# Editing a minibinder against a lipocalin-like protein

The target is a lipocalin-like domain-containing protein from Cytophagia, possibly just one domain of it.

Target sequence: MVKWQLIEMAGNMSDVPPQKGEDMSWQEYYTLQPDSTFTKVRKTDKKMVASGRYAFVKIEDEQYVEFTYDSPNEIIGSCYAEAKETLRLVNGKMFGTWQACDGPGLTYERVTVNCEE

Starting binder: NEEEESEEELIRKMEKYLKKIRKLLAKIQASDDKEEKRKLAEEAWHNFILFLQAYRRARRKNYPSSSEIVSKLYRKYRFFVRALQRFAEELQ

Backbone model:
Amino acid sequence: MVKWQLIEMAGNMSDVPPQKGEDMSWQEYYTLQPDSTFTKVRKTDKKMVASGRYAFVKIEDEQYVEFTYDSPNEIIGSCYAEAKETLRLVNGKMFGTWQACDGPGLTYERVTVNCEE
Amino acid sequence: NEEEESEEELIRKMEKYLKKIRKLLAKIQASDDKEEKRKLAEEAWHNFILFLQAYRRARRKNYPSSSEIVSKLYRKYRFFVRALQRFAEELQ
Repeated sequence: MVKWQLIEMAGNMSDVPPQKGEDMSWQEYYTLQPDSTFTKVRKTDKKMVASGRYAFVKIEDEQYVEFTYDSPNEIIGSCYAEAKETLRLVNGKMFGTWQACDGPGLTYERVTVNCEE
Repeated sequence: NEEEESEEELIRKMEKYLKKIRKLLAKIQASDDKEEKRKLAEEAWHNFILFLQAYRRARRKNYPSSSEIVSKLYRKYRFFVRALQRFAEELQ
């Protein structure tokens, strides 16, 4: 089981510094299971949960993870019309690609969790 | 110092990705098959991601001699992003 915690939000406004920690507009994490399923949790004034399957893919020698949701939902952050997200994996971090269509820049960090499954 | 790609190489990558995007958009417009359109749109999206990575690397280098070329390529990218977004709305 692997957890990815949202640690930084970059806005689309020029010269506005990224939000971190409790200053972020919401809190969010993914939990990835060995059976290729995942859960995404977003916390605002309420808790929103979505799930689906994930796969690691390599595009031109760069590592990505593709999340395919079981159904459309309000916590998907993607330029795609389909219930799908693609995030770039680099050095223990995961970067959203929603910025390609002016979404926020989202950075996640791998969190150490108890590994006794 | 992971930014070893030359300015010339980054520009060639940006041009390559835009060319692929243009061809994919043309195929989407010519298709009558909704599932084929979805697959083509996904491939186009991967090229948008790759373009943006090359663009960001070029911008970090901030070469004055190529600034106009990079900006022109980004405006073309933005035009194609809007085109794909309109198509994606039709798929829903």

All structures and binding outcomes here are computational predictions, and none has been measured.

## Helix 2 and its neighbors

The first mutant is Lys20→Arg/Leu52→Phe, and predicted affinity is much higher. On binder helix 1, Arg20 keeps the salt bridge that lysine makes with target Glu60. On helix 2, Leu52 rests against target Ala100, while the larger Phe52 also reaches Gln99. That extra coverage may matter, but the edits are not tested separately. Both carry forward in the best design so far.

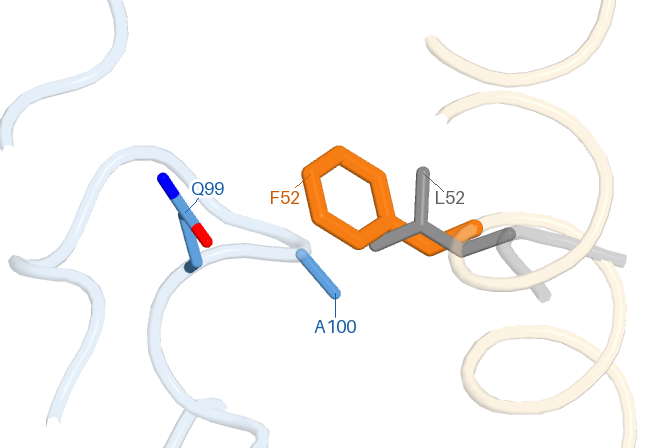
Leu52→Phe beside target Gln99 and Ala100, with the old side chain gray, the new one orange and target residues blue. Throughout, dashed lines are the polar contacts of just the one model drawn; the description keeps to bonds found in a majority of the models.

With Tyr17→His/Leu50→Phe, predicted binding is reduced. Position 17, on helix 1, only grazes target Glu60 either way. Phe50 keeps leucine's contacts with target Ile59 and Glu60 and adds Tyr64, but binder Ile49 loses Tyr64, and binder His46 loses target Ile59 and Glu66. The ring may be crowding its neighbors. Neither edit is kept.

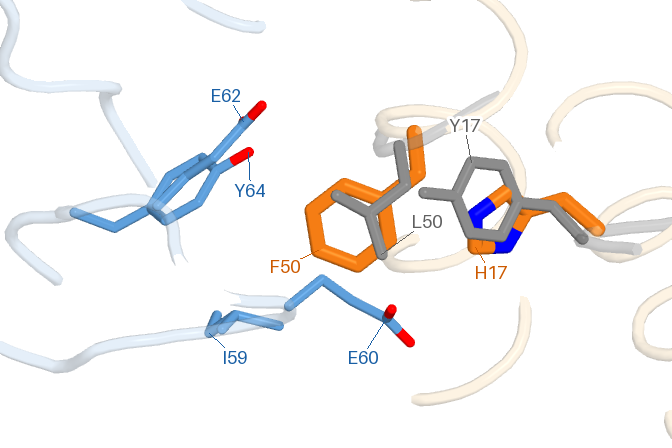
Leu50→Phe and Tyr17→His near target Ile59, Glu60 and Tyr64.

Trp45→Tyr/Gln85→Lys/Ala88→Val is expected to help. Like tryptophan, Tyr45 on helix 2 lies against target Cys79 and Tyr80, but it adds hydrogen bonds to the Cys79 backbone and to Thr97's backbone and side chain. On helix 3, Lys85 forms a salt bridge with target Asp102, where glutamine only brushes Cys101, and Val88 sits more snugly than alanine against target Ala81. Any of these could contribute, and all three join the best design so far.

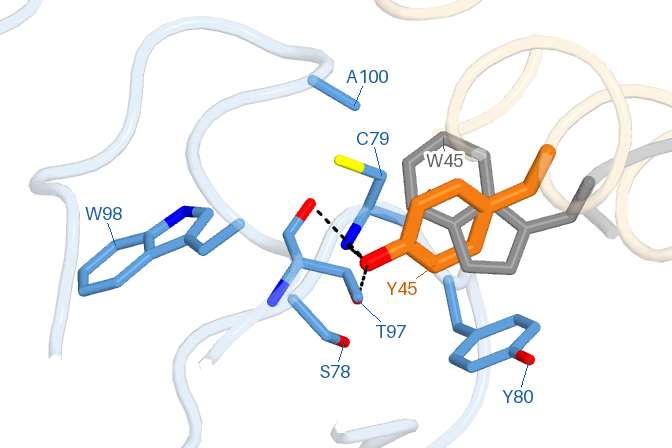
Trp45→Tyr among target Cys79, Tyr80 and Thr97.

Leu50→Tyr gives much lower predicted affinity. Both side chains touch target Ile59 and Glu60, so the contacts don't explain the drop. Together with the phenylalanine mutant, it suggests that this spot suits a branched aliphatic group better than a ring. Leu50 stays.

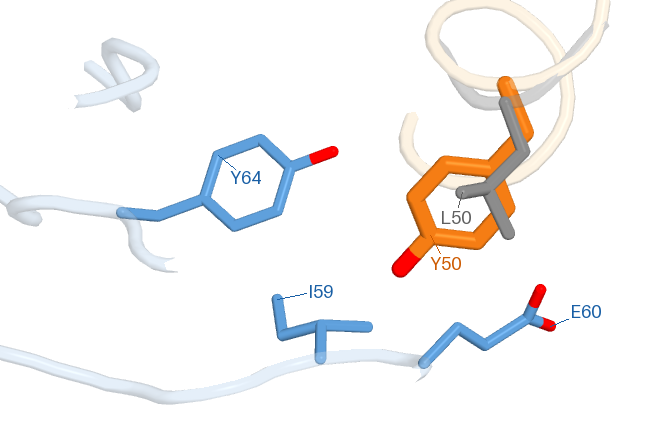
Leu50→Tyr beside target Ile59, Glu60 and Tyr64.

For Glu42→Phe/Leu50→His/Gln53→Asp, all on helix 2, predicted binding is sharply reduced. The complex cannot be modelled reliably, so there are no new contacts to read. The edits remove Glu42's salt bridge with target Lys84, Leu50's nonpolar contact with Ile59, and the side chain at 53 that hydrogen-bonds to target Tyr64 and Arg88. The blame cannot be divided, and all three are discarded.

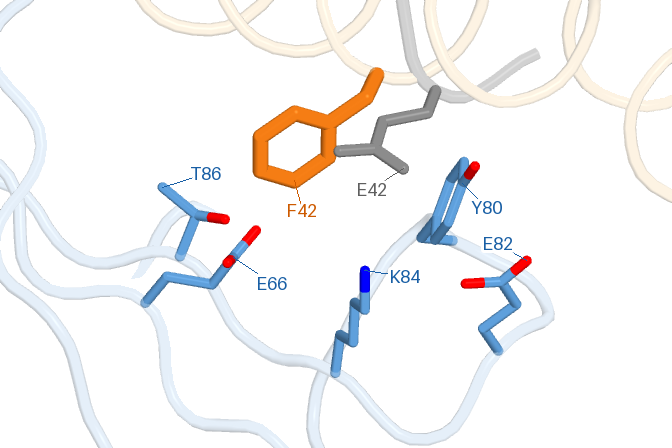
Glu42→Phe with target Glu66, Tyr80, Glu82 and Lys84.

## Around target Cys79, Tyr80 and Asp102

Lys85→Ile is expected to hurt badly. Isoleucine leans on target Cys101 but has no charge to pair with Asp102. Nonpolar contact seems a poor substitute for the salt bridge at this acidic loop, and Lys85 is retained.

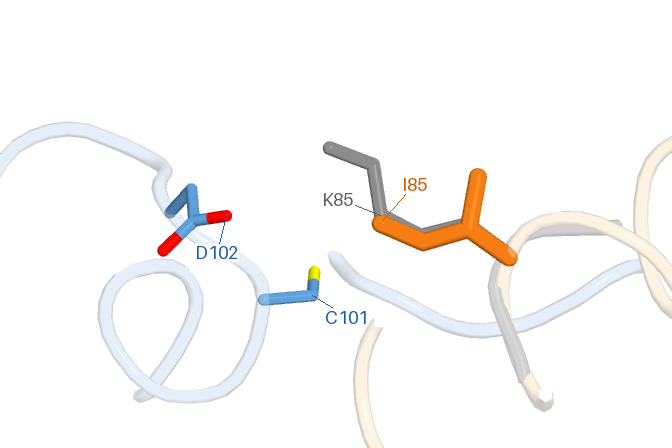
Lys85→Ile next to target Cys101 and Asp102.

Tyr45→Thr/His46→Trp leaves predicted binding about unchanged. Thr45 still touches target Cys79 and Tyr80 but loses tyrosine's hydrogen bonds. Trp46 keeps histidine's contact with target Ile59 and hydrogen bond to Tyr80, and extends to Tyr64 and Thr86. A gain at one position may offset a loss at the other, though binder Arg20, Ile49 and Gln92 also lose contacts. The best design so far stands.

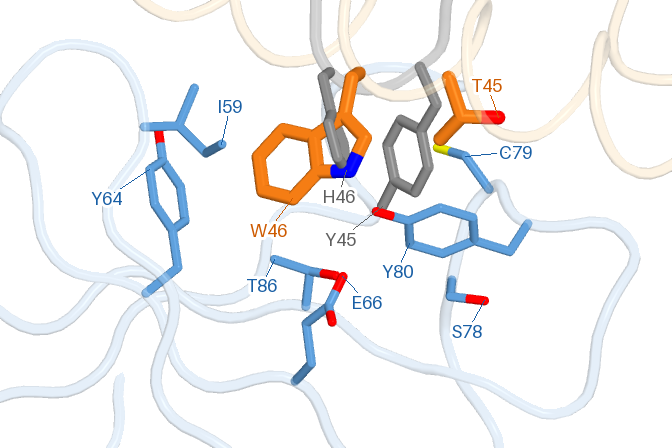
Tyr45→Thr and His46→Trp near target Ile59, Tyr64, Cys79 and Tyr80.

With Lys85→Arg, predicted affinity is lower. The salt bridge to target Asp102 survives, but binder Phe52 loses target Ala100 and binder Gln92 loses Ala81. The bulkier guanidinium group may nudge the fit, so positive charge alone does not seem sufficient. Lysine stays.

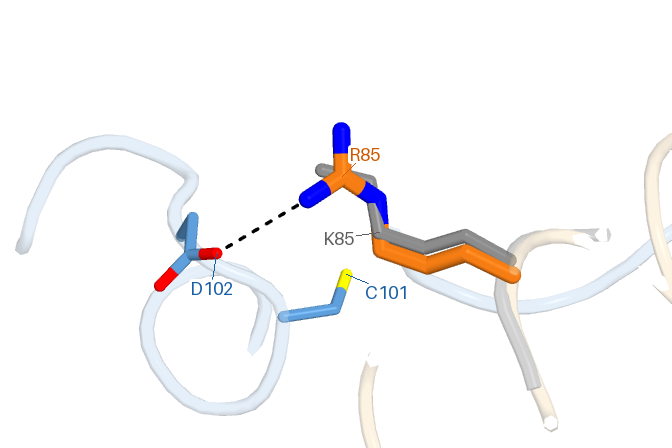
Lys85→Arg beside target Cys101 and Asp102.

Tyr45→Leu/Arg56→Thr/Gln92→Val reduces predicted binding. Leu45 covers target Cys79 and Tyr80 but cannot hydrogen-bond through its side chain. Thr56, further along helix 2, lacks arginine's hydrogen bond to target Gln99, and Val92 at the binder's C-terminus keeps only a faint contact with target Ala81. Each edit gives something up, so none can be singled out, and none is kept.

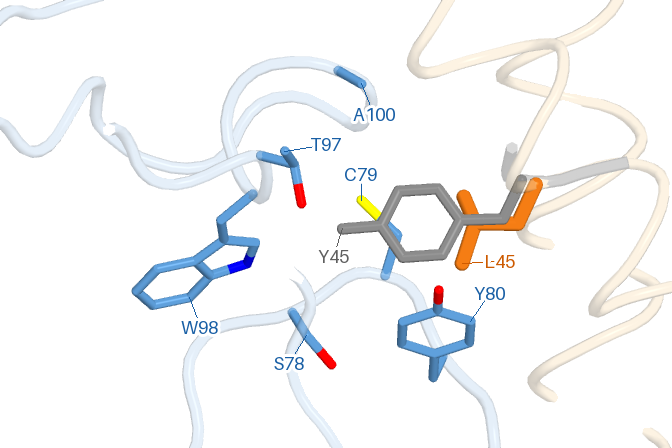
Tyr45→Leu among target Cys79, Tyr80 and Thr97.

## Along the face of helix 2

For Ile49→Met/Phe52→Ile, predicted affinity is far lower. Met49 keeps isoleucine's contacts with target Thr86 and Thr97 but misses Tyr64, while Ile52 comes away from target Gln99 and Ala100. Binder Tyr17 also loses its hydrogen bond to target Glu60. Thinner packing in the middle of the helix is a plausible cause, and both edits are dropped.

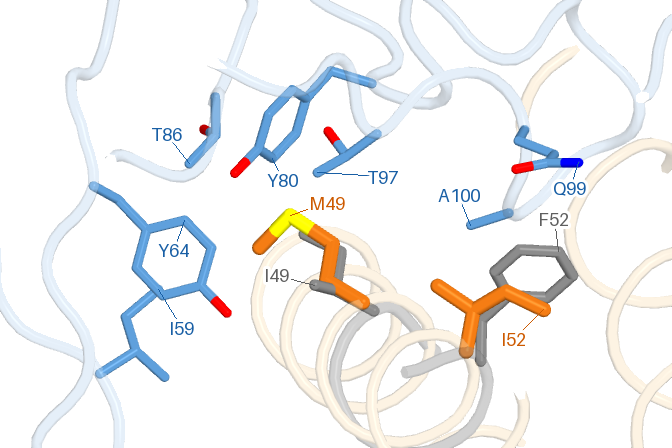
Ile49→Met and Phe52→Ile facing target Tyr64, Thr86, Thr97, Gln99 and Ala100.

With Glu42→Asn/Ile69→Glu, predicted binding is improved. Glu42 pairs with target Lys84 but also sits near the like charges of Glu66 and Glu82. Neutral Asn42 gives up the salt bridge, escapes that repulsion, and hydrogen-bonds to target Glu82 and the Ala81 backbone. Binder Tyr45 gains contact with target Ser78 and Cys101, although a few polar contacts elsewhere lapse. Position 69, on helix 3, has no lasting target contact either way, so Asn42 is the likelier contributor, though it is not isolated. Both edits enter the best design so far.

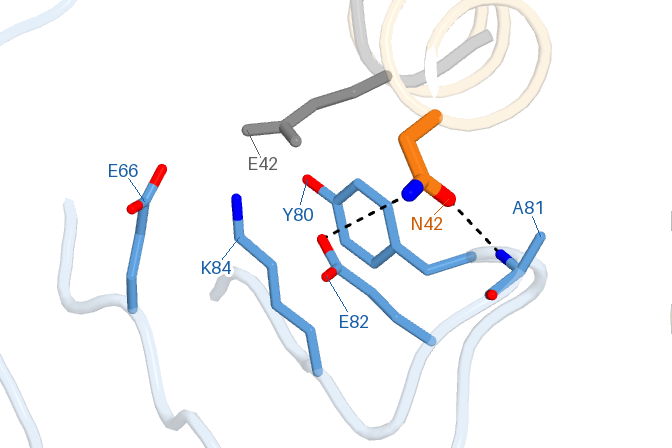
Glu42→Asn near target Tyr80, Ala81, Glu82 and Lys84.

Phe48→His is expected to hurt a great deal. Phenylalanine only skims target Ala100, histidine makes no stable contact, and binder Lys16 and Arg20 even gain salt bridges to target Glu60. The contacts don't account for the loss. Perhaps the nonpolar ring supports the binder's own helical packing. Phe48 remains.

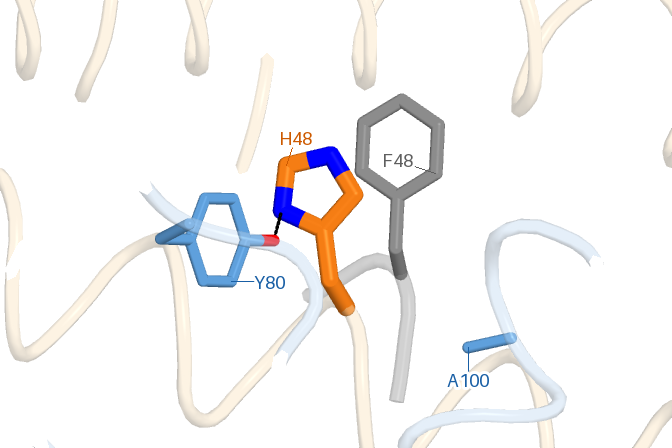
Phe48→His near target Tyr80 and Ala100.

His46→Glu gives higher predicted affinity. Histidine lies against target Ile59, whereas glutamate hardly reaches it, and binder Leu50 gains contact with target Glu60. Removing the ring may let the helix settle differently, but the contacts offer no clear explanation. Glu46 becomes part of the best design so far.

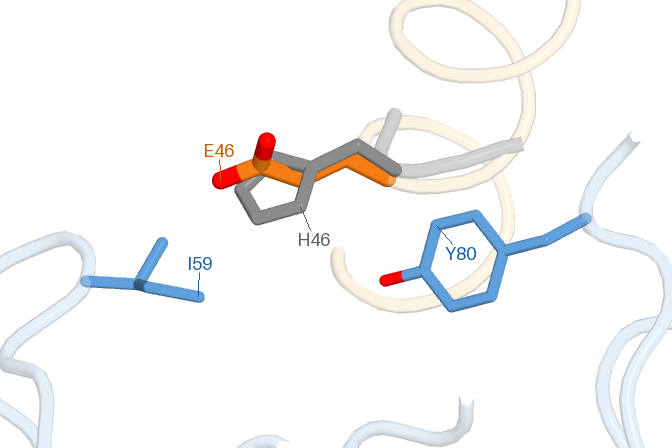
His46→Glu beside target Ile59 and Tyr80.

## The target loops facing helices 2 and 3

After Phe52→Leu/Arg59→Lys/Tyr77→Arg, predicted binding is essentially unchanged. Leu52 here reaches both target Gln99 and Ala100, so that coverage does not require a ring. Lys59, on helix 2, loses arginine's marginal contact with target Ser14. On helix 3, Arg77 keeps tyrosine's hydrogen bond to the target's Ala100 backbone and pairs with Asp102, while binder Lys85 loses that partner. The salt bridge seems to change hands for no net gain, and the edits are not adopted.

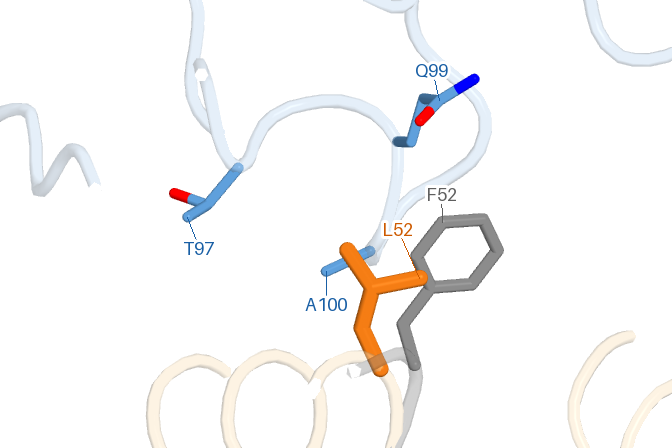
Phe52→Leu beside target Thr97, Gln99 and Ala100.

Glu2→Val/Tyr45→Lys lowers predicted affinity steeply. Position 2, near the binder's N-terminus, stays clear of the target. Lys45 keeps target Tyr80 and finds a salt bridge with Glu82, but loses tyrosine's contacts with Ser78, Cys79, Thr97 and Cys101. The binder shifts, and its Asn42 loses its hydrogen bonds. A flexible cation probably fills this site poorly, and neither edit is kept.

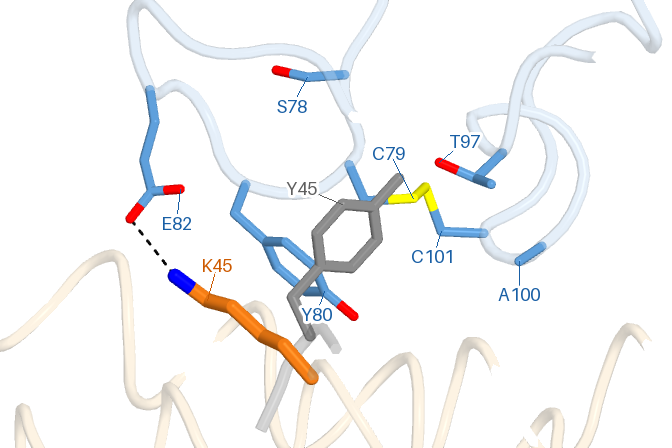
Tyr45→Lys among target Cys79, Tyr80, Glu82 and Thr97.

Arg38→Lys/Ser66→Phe makes little difference to predicted binding. Lys38, on helix 2, still touches target Ala81 but lacks arginine's hydrogen bond to its backbone. Position 66, in a binder loop, has no persistent target contact before or after. The hydrogen bond may be dispensable, or offset by a new salt bridge from binder Lys16 to target Glu60. The best design so far holds.

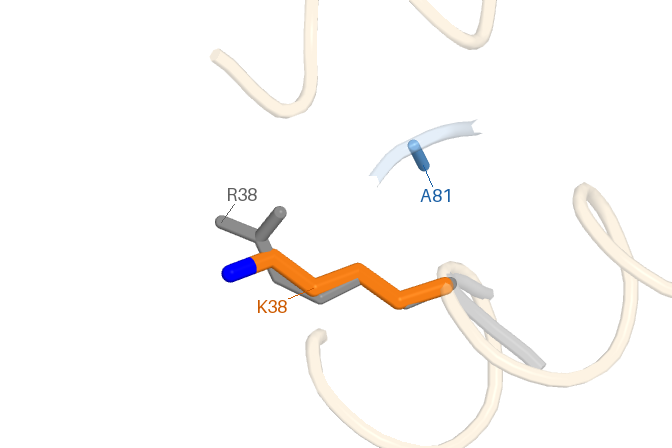
Arg38→Lys next to target Ala81.

Val81→Glu, on helix 3, is expected to hurt. Glutamate keeps valine's contact with target Cys101 and hydrogen-bonds to the Asp102 backbone, but it brings a negative charge close to that aspartate. Binder Lys85 loses its salt bridge with Asp102 as well. The charge clash probably outweighs the new bond, so Val81 stays.

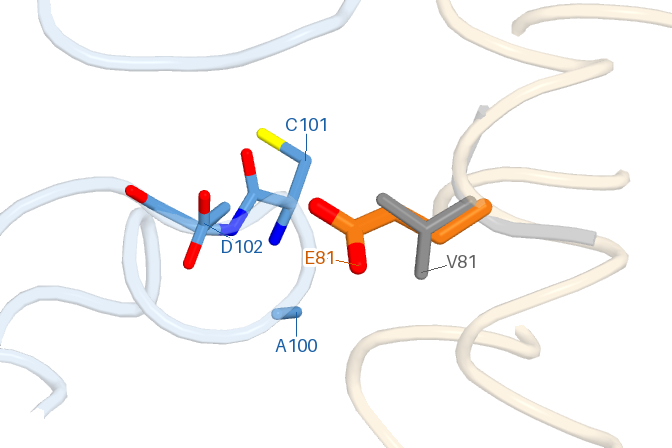
Val81→Glu near target Ala100, Cys101 and Asp102.

With Tyr45→Arg/Arg86→Lys, predicted binding is greatly reduced. Position 86, on helix 3, does not engage the target with either residue. Arg45 keeps target Cys79 and Tyr80, including the Cys79 backbone hydrogen bond, but loses Ser78, Thr97 and Cys101. Binder Asn42 also loosens its hold on target Ala81 and Glu82. As with lysine, a long cation seems a poor replacement for the tyrosine ring, and both edits are set aside.

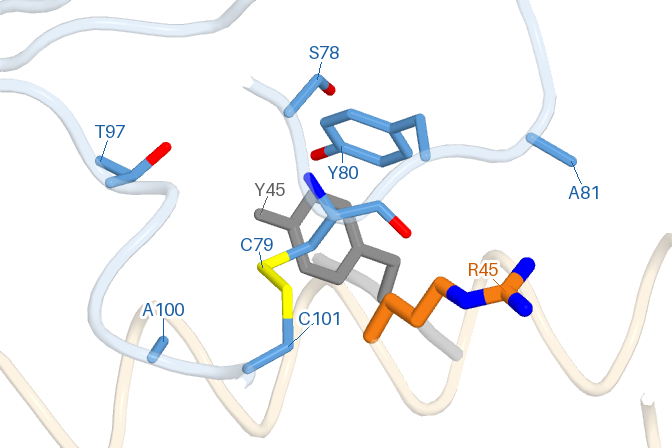
Tyr45→Arg among target Ser78, Cys79, Tyr80, Thr97 and Cys101.

## The whole interface

The best design overall carries Lys20→Arg/Glu42→Asn/Trp45→Tyr/His46→Glu/Leu52→Phe/Ile69→Glu/Gln85→Lys/Ala88→Val. Its interface is modelled with confidence, and its predicted affinity is far higher than the starting binder's.

Final binder: NEEEESEEELIRKMEKYLKRIRKLLAKIQASDDKEEKRKLANEAYENFILFFQAYRRARRKNYPSSSEEVSKLYRKYRFFVRALKRFVEELQ

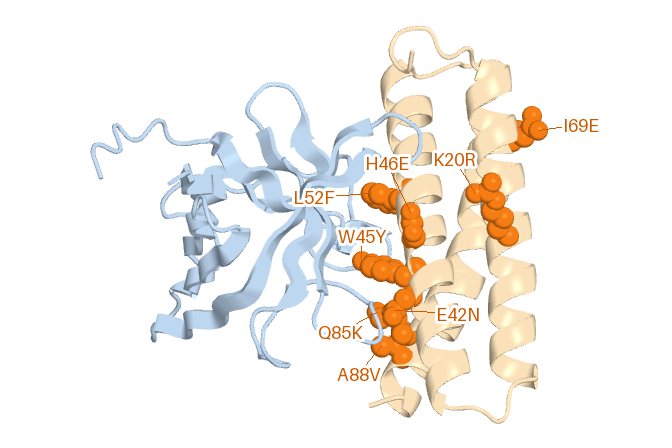
The final complex, with the target pale blue, the binder pale orange and side chains that differ from the start as orange spheres.

On binder helix 2, the predictions favor Tyr45, which combines packing across target Ser78 to Tyr80 with backbone hydrogen bonds at Cys79 and Thr97. They favor a neutral amide at 42, facing target Ala81 and Glu82, and glutamate over histidine at 46. The preferred nonpolar set is Phe48, Ile49 against target Thr97, Leu50 against Ile59, and Phe52 over Gln99 and Ala100, with leucine at 52 tolerated in one combination.

On helix 3, they favor lysine at 85 for target Asp102, with valines at 81 and 88 against target Cys101 and Ala81. Polar contacts complete the modelled interface, though their individual worth is untested: binder Tyr17 and Arg20 meet target Glu60, Gln53 meets Tyr64, Arg57 meets Glu62, Tyr77 meets the Ala100 backbone, and Arg78 meets Asp102.

The predictions argue against rings at binder position 50, histidine at 48, glutamate at 81, and isoleucine or arginine at 85. Long cations at 45 and the Met49/Ile52 pair also fare badly, though only as parts of combined edits.